How can a small protein grip a surface that mixes exposed backbone, oily side chains and charged loops? This site on the dual-specificity RNA pseudouridine synthase RluA poses that problem to a 64-residue minibinder. All structures and outcomes here are computed predictions, with no binding measurements behind them.

Target: MPDKDYHIVPFCSAPVRIIRPNKNFLFVAKPAGLLTIPGRHEENKDCLITRLQNHPKSQTATVVHRLDMATSGIMVVALSKMAHREISRQFEHRETQKHYIAVVDGLVEKDQGVIDKPMIADWPNRPKQKIDFDDGKKAITEWQVLERDTKNNRTRLKLTPITGRSHQLRLHCLELGHPILGCNLYSKNGSEHKAPRLLLHAESLTITDPKTGKPVTAKVACAF

Starting binder: MKNRFKLPLDLKGSEDEIDYYDLSLKRFKDKDGKTRYYFFFEYYDKDGELLGANSTEPFLKDDD

Folding the sequences together gives this model.
């Protein structure tokens, strides 16, 4: 049975920005359109981690979490085995703090709210996820309106994922009735065509420094 | 992509002045029409001033 990936990722000419490097981990800014890890297809090997491994100061780089290819923003990358183990544990145990910027279709009426809807893989339609109150896993997203653009009928949101399910922010915004613009998987009324990219950006990330035990935060400004 | 060589870090000032750096993959067509790639690095201080830049030697991708 062929299960080869025939989708070729477009070449990403944008840089990865490395912010305040240290011996145990890096904060990096991932551009939209760059994979975090290598794809299956032989043409899809350019990615964040491979680029980092080709610099003398980050040859030991390893992944502890991922952003979708289409999502831009801040990530942390481990440079030591100790940092890999400890930071991976923080993500697994939901001990990190993350804030995202999204631009969604339509004018969101309330100023803030919470989406508490469990979700599970939609296996017939992989890689999509779906809401499922019977078998779904807990998924919670807090959101806040930053700006309403009445001229273009869109809303800028600050998203705070409390849980970290695959596609959680994208599916939860669709469930709110306001899909993220440029999202091909979770769309309504042509919202996937209303932006040239997915308008989702990881703006800030806080972890506990694995060596000092103190919180450390990095931010990358949203460009949309 | 495979490492082709190590790059020396050659900066105008001390390495301690680096606040952030950009890491790009660049490509161009060589004179034979083949696509070549190289890594390009730009180093900046806290004020956004360019401290220096470097690149790898160009290479062919493994699977043309």
């Amino acid at each position: 049975m062929p299960d080869k990936d025939y989708h070729i990722v477009p070449f990403c000419s944008a840089p990865v920005r490395i912010i305040r490097p240290n011996k145990n981990f890096l904060f990096v800014a991932k551009p939209a359109g760059l994979l975090t890890i290598p794809g299956r297809h032989e043409e899809n090997k350019d990615c964040l981690i491979t680029r980092l491994q080709n610099h003398p100061k980050s040859q030991t780089a390893t992944v502890v979490h991922r952003l979708d290819m289409a999502t831009s923003g801040i990530m942390v990358v481990a440079l030591s085995k100790m940092a890999h183990r400890e930071i991976s544990r923080q993500f697994e145990h939901r001990e990190t703090q993350k804030h995202y910027i999204a631009v969604v279709d339509g004018l969101v009426e309330k100023d803030q709210g919470v989406i508490d809807k469990p979700m599970i893989a939609d296996w017939p339609n992989r890689p999509k996820q779906k809401i499922d109150f019977d078998d779904g896993k807990k998924a919670i997203t807090e959101w806040q309106v930053l700006e309403r653009d009445t001229k273009n009928n869109r809303t800028r949101l600050k998203l705070t994922p409390i849980t970290g399910r695959s596609h959680q922010l994208r599916l939860h915004c669709l469930e709110l009735g306001h899909p993220i613009l440029g999202c091909n998987l979770y769309s309504k009324n042509g919202s996937e065509h209303k932006a040239p990219r997915l308008l989702l950006h990881a703006e800030s990330l806080t972890i506990t420094d694995p060596k000092t035990g103190k919180p450390v935060t990095a931010k990358v400004a949203c460009a949309f | 992509m495979k490492n082709r060589f190590k790059l020396p870090l050659d900066l105008k000032g001390s390495e301690d002045e680096i606040d952030y750096y950009d890491l790009s993959l660049k490509r161009f067509k060589d004179k034979d029409g083949k696509t070549r790639y190289y890594f390009f690095f730009e180093y900046y201080d806290k004020d956004g001033e360019l401290l220096g830049a470097n690149s790898t030697e160009p290479f062919l991708k493994d699977d043309d």

The binder's first strand pairs with the target's backbone at Val16 and Ile18, while its second strand meets a neighbouring helix. Each round makes replacements in the best design so far, initially the starting binder.

## Round 1: positions 22 and 23

Problem: In the first strand, aspartate 22 goes to glutamate and leucine 23 to isoleucine. Asp22 forms a salt bridge with target Arg17; Leu23 touches target Ile18, Arg51 and Leu52. How does predicted binding respond?

Solution: It is greatly impaired, and the pair is dropped. The pose shifts, Ile23 additionally reaches target His55, and Glu22 loses the salt bridge. Its extra carbon may misplace the charge.

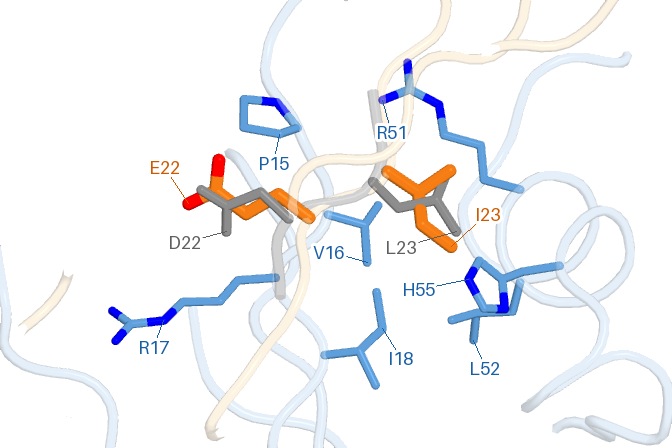
Aspartate 22 to glutamate and leucine 23 to isoleucine near target Arg17 and Ile18, with old side chains gray, new ones orange and target residues blue. In every panel, a dashed line is a polar contact in that particular model; the discussion ignores those that don't recur across predictions.

## Round 2: positions 25 and 41

Problem: Leucine 25, against target Phe11 and Asp46, goes to tryptophan, and phenylalanine 41, against target His55, to tyrosine. Is this bad news for binding?

Solution: Yes, the prediction worsens, so neither stays. Tyr41 adds a hydrogen bond to target Asn54, but Trp25 trades Phe11 for target Lys45. Losing that hydrophobic partner may outweigh the new bond.

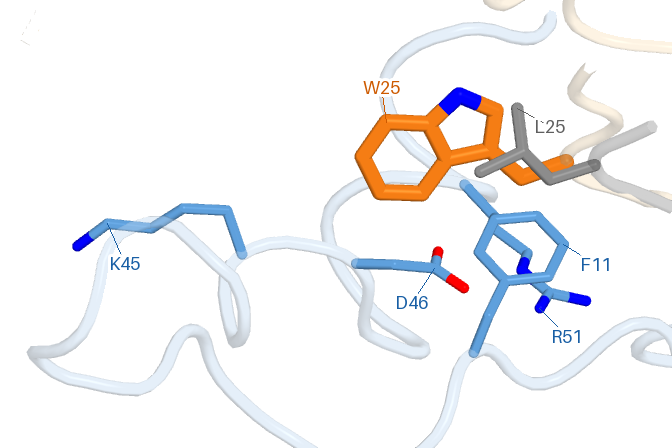
Leucine 25 to tryptophan near target Phe11, Lys45 and Asp46.

## Round 3: positions 9 and 15

Problem: Leucine 9 goes to tyrosine and glutamate 15 to aspartate. In this loop, Leu9 grazes target Lys57 and Glu15 forms a salt bridge with it. Does the pair hurt or help?

Solution: Neither: predicted binding is similar, and the pair is set aside. Tyr9 has no lasting contact and the shorter Asp15 only brushes Lys57, suggesting that this bridge contributes little.

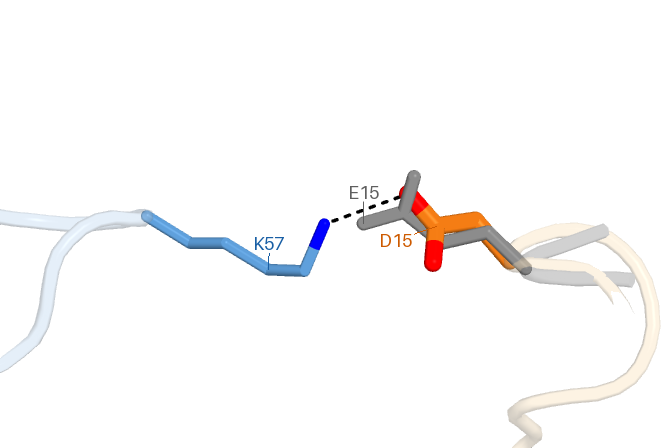
Glutamate 15 to aspartate beside target Lys57.

## Round 4: positions 27 and 39

Problem: Arginine 27, on target Phe11, goes to phenylalanine, and phenylalanine 39, on the target helix at Arg51 and Asn54, to tryptophan. What is the binding outcome?

Solution: Modelled binding is impaired, and both are discarded. The two strand positions keep their partners and Trp39 adds a hydrogen bond to Asn54, so the contacts do not explain the loss.

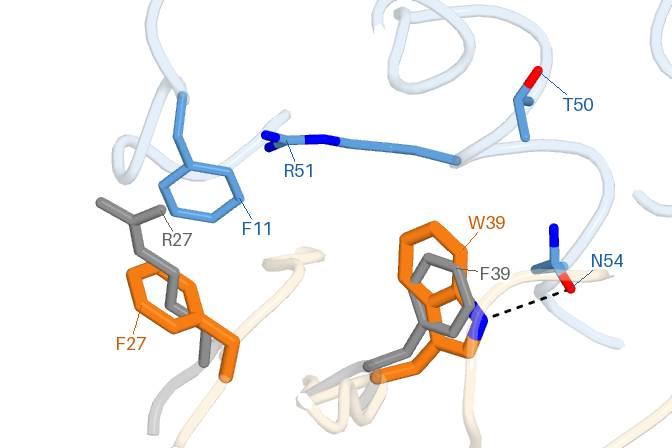
Arginine 27 to phenylalanine and phenylalanine 39 to tryptophan near target Phe11, Arg51 and Asn54.

## Round 5: positions 3 and 25

Problem: Asparagine 3 goes to histidine and leucine 25 to isoleucine. Loop residue Asn3 hydrogen-bonds to the backbone of target Gln53; Leu25 touches target Phe11 and Asp46. Should we expect bad news?

Solution: Yes, predicted binding weakens, and neither is kept. His3 makes a backbone hydrogen bond with target Asn54 instead, and Ile25 exchanges Asp46 for target Arg51. Either rearrangement could be responsible.

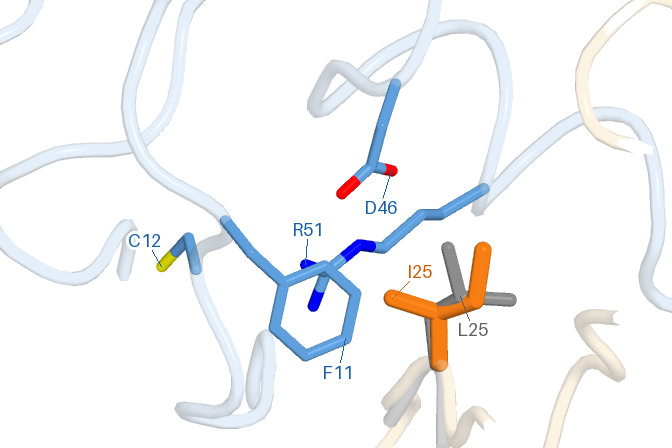
Leucine 25 to isoleucine near target Phe11, Asp46 and Arg51.

## Round 6: positions 15 and 22

Problem: Glutamate 15 goes to leucine and aspartate 22 to alanine. These acids pair with target Lys57 and Arg17, respectively. Does this hurt or help?

Solution: It hurts the prediction badly and is rejected. No reliable pose emerges, so new contacts cannot be read. Since round 3 tolerates losing the Lys57 bridge, removing Asp22 is the likelier cause.

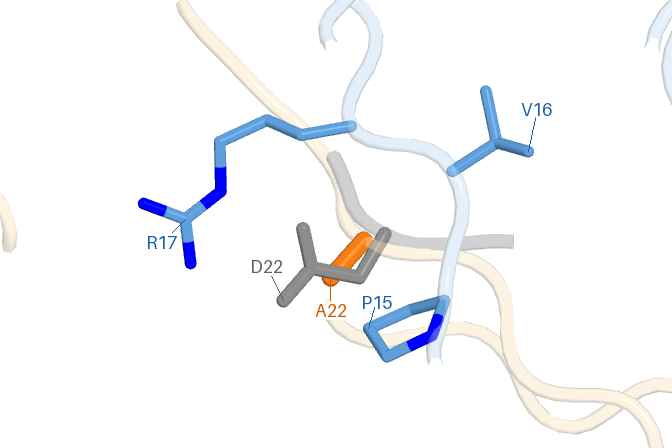
Aspartate 22 to alanine, overlaid on the earlier pose, near target Pro15 and Arg17.

## Round 7: positions 3 and 37

Problem: Asparagine 3, touching target Gln53 and Asn54, goes to serine, and second-strand tyrosine 37, resting on target Phe11, to arginine. How does binding fare?

Solution: Computed binding is severely impaired, and the pair is dropped. The binder's placement is too uncertain to assign contacts. Losing an aromatic partner for Phe11 may matter, as may shortening residue 3.

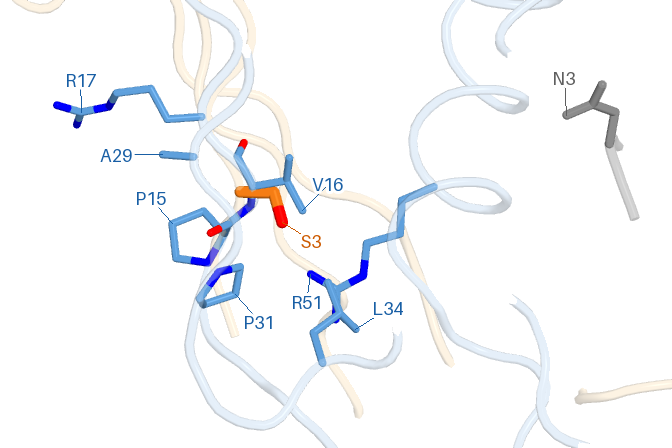
Asparagine 3 to serine, overlaid on the earlier pose, with target Pro15, Arg17 and Arg51.

## Round 8: positions 23 and 59

Problem: Leucine 23, against target Ile18, Arg51 and Leu52, goes to isoleucine, and phenylalanine 59, a loop residue without stable target contact, to tryptophan. Is that bad news?

Solution: No, it is good news for predicted binding, and this becomes the best design so far. Ile23 adds contact with target His55 and a backbone hydrogen bond with Arg51, while Trp59 finds no steady partner. Isoleucine's branching suits strands and may help, though its effect is not isolated. This also casts suspicion on Glu22 in round 1.

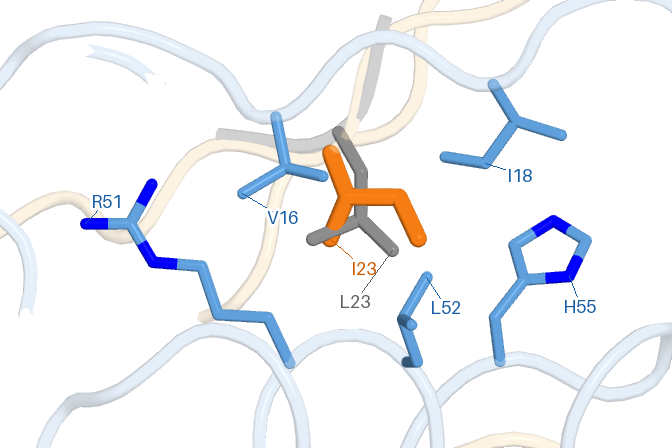
Leucine 23 to isoleucine among target Ile18, Arg51 and His55.

## Round 9: positions 21 and 34

Problem: Tyrosine 21 goes to tryptophan and lysine 34 to asparagine. Tyr21 pairs with target Ile18 and touches target Pro21, His55 and Lys57; Lys34 has no regular partner. Does this hurt or help?

Solution: Neither, by prediction, and they are not adopted. Trp21 keeps the same contacts and Asn34 gains none, so either ring seems to serve at position 21.

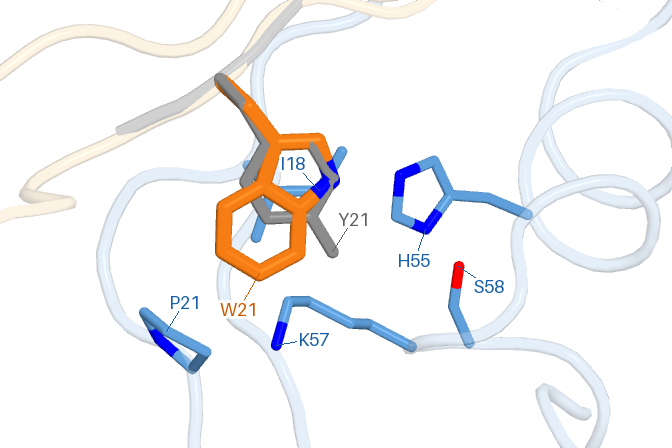
Tyrosine 21 to tryptophan near target Ile18, Pro21, His55 and Lys57.

## Round 10: positions 5 and 62

Problem: In the loops, phenylalanine 5 goes to valine and aspartate 62 to serine. Phe5 lies against target Asn54, His55, Pro56 and Gln59; Asp62 lacks lasting contact. What happens to binding?

Solution: Expected binding is essentially unchanged, and the pair is left behind. Neither new residue holds the target steadily, so Phe5's contacts appear dispensable.

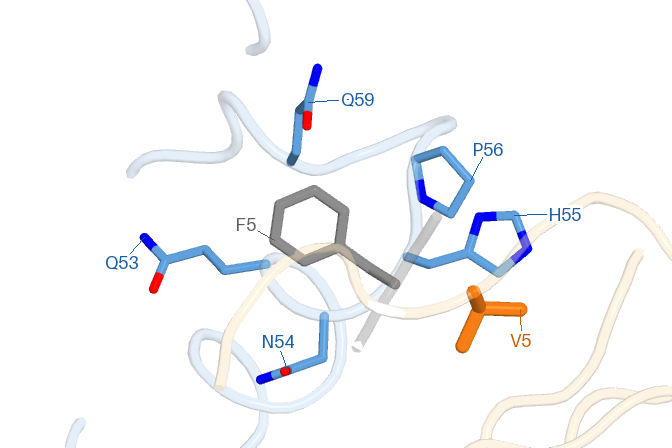
Phenylalanine 5 to valine near target Asn54, His55, Pro56 and Gln59.

## Round 11: positions 5 and 41

Problem: Phenylalanine 5, on that same patch, goes to lysine, and second-strand phenylalanine 41, on target His55, to histidine. Is the news bad?

Solution: No, predicted binding improves, and both carry forward. Lys5 has no steady target contact, and His41 still touches His55. Polar side chains may suit these positions, but the contacts leave the gain unexplained.

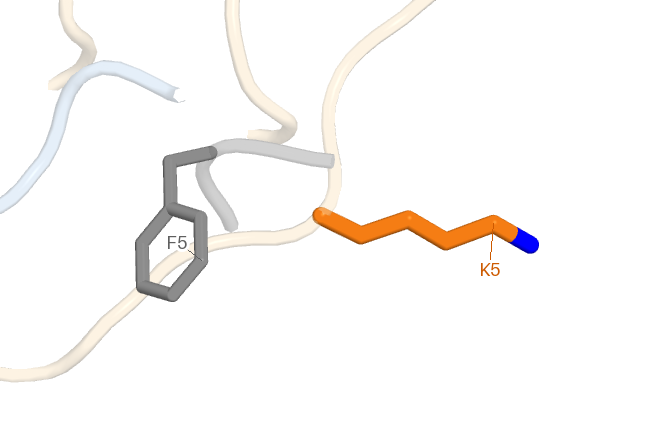
Phenylalanine 5 to lysine, with the old binder overlaid on the new pose and no target residue near enough to draw.

## Round 12: positions 24 and 61

Problem: First-strand serine 24, against target Pro15, goes to glycine, and loop lysine 61, salt-bridged to target Glu43, to tyrosine. Does this hurt or help?

Solution: It hurts modelled binding, so neither stays. Tyr61 swaps the bridge for packing and hydrogen bonds to the backbone of target Lys45 and Asp46. Gly24 only skims Pro15, and binder Ile23 loses its hydrogen bond with target Arg51. Glycine may loosen the strand, and the lost charge pair may also cost.

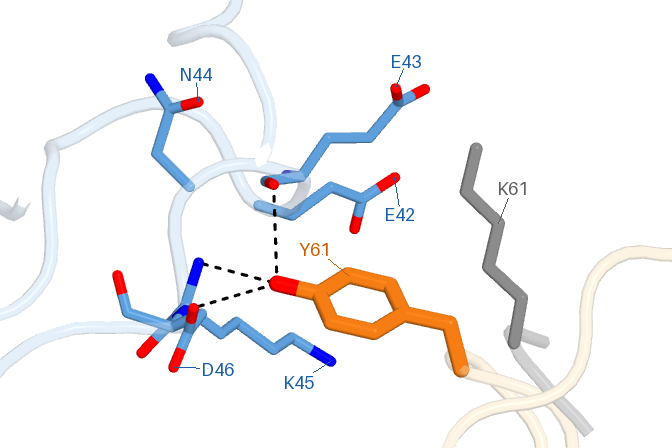
Lysine 61 to tyrosine near target Glu43, Lys45 and Asp46.

## Round 13: positions 23 and 24

Problem: Isoleucine 23, between target Ile18 and the helix, returns to leucine, and serine 24, on target Pro15, goes to asparagine. How would you characterise the outcome?

Solution: Predicted binding is impaired, and the pair is dropped. Leu23 loses contact with target Arg51, and Asn24 hardly reaches Pro15. Either could weaken the strand's fit.

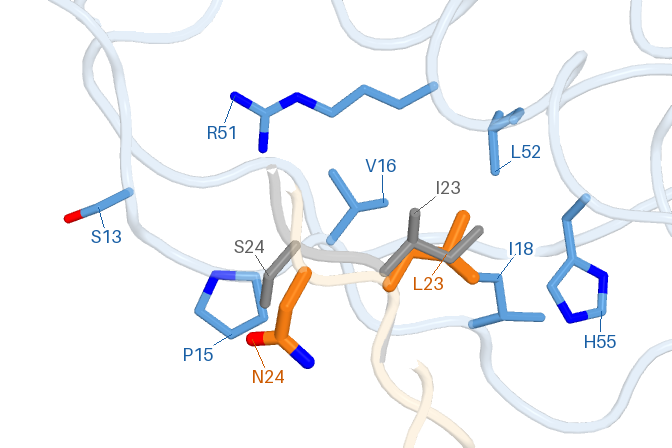
Isoleucine 23 to leucine and serine 24 to asparagine near target Pro15, Ile18 and Arg51.

## Round 14: positions 3 and 39

Problem: Asparagine 3, now just grazing target Asn54, goes to threonine, and phenylalanine 39, on target Arg51 and Asn54, to tyrosine. Is this bad news?

Solution: The prediction is neither good nor bad, and the best design so far stands. Both keep similar contacts, suggesting room for a hydroxyl at position 39.

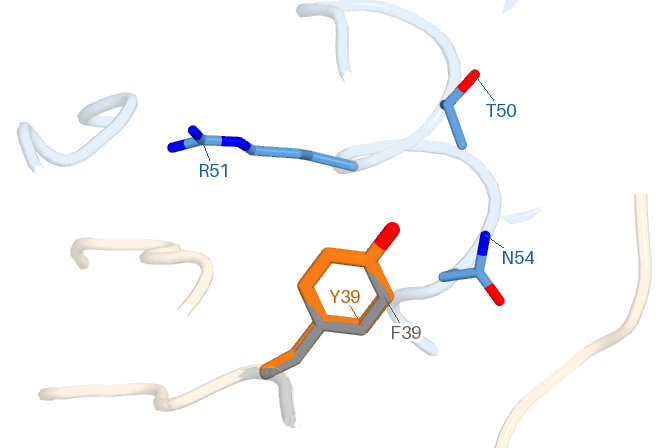
Phenylalanine 39 to tyrosine beside target Thr50, Arg51 and Asn54.

## Round 15: positions 6 and 17

Problem: Loop lysine 6, touching target His55, goes to valine, and loop glutamate 17, without a stable target partner, to aspartate. Does this hurt or help?

Solution: It helps predicted binding, and both are kept. Val6 rests on target Pro56, Asp17 remains unengaged, and binder Ile23 loses contact with target Leu52. Valine plausibly suits proline's nonpolar ring, though neither replacement is tested alone.

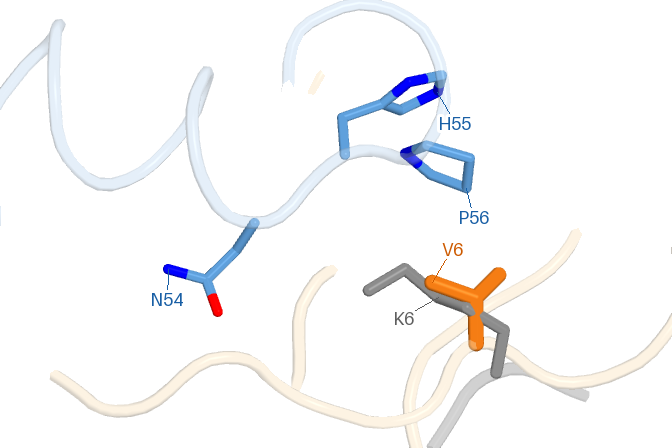
Lysine 6 to valine near target His55 and Pro56.

## What the target wants

The best design overall combines the replacements of rounds 8, 11 and 15, and is predicted to bind far better than the start.

Final binder: MKNRKVLPLDLKGSEDDIDYYDISLKRFKDKDGKTRYYFFHEYYDKDGELLGANSTEPWLKDDD

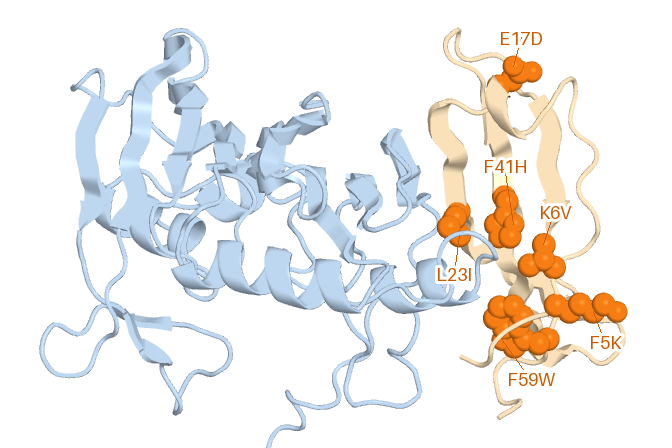
The final complex, with the target pale blue, the binder pale orange and side chains that differ from the start as orange spheres.

The predictions favor a binder strand whose positions 21 and 23 pair with the backbone of target Ile18 and Val16. Along it, they favor an aromatic ring at 21, aspartate at 22 for target Arg17, isoleucine at 23 against the helix, and serine at 24 for target Pro15.

Around this core, binder Leu25, Arg27 and Tyr37 cover target Phe11, and phenylalanine or tyrosine at 39 meets the helix. The favored design also sets binder His41 against target His55, Val6 against target Pro56, and Lys61 beside target Glu43.

The predictions discourage replacing binder Asp22, Ser24 or Leu25, and counsel caution with arginine at 37 or tryptophan at 39. Because all replacements come in pairs, these preferences are inferences. Extra hydrogen bonds do not ensure better predicted binding, so preserving the central strand's fit appears to come first.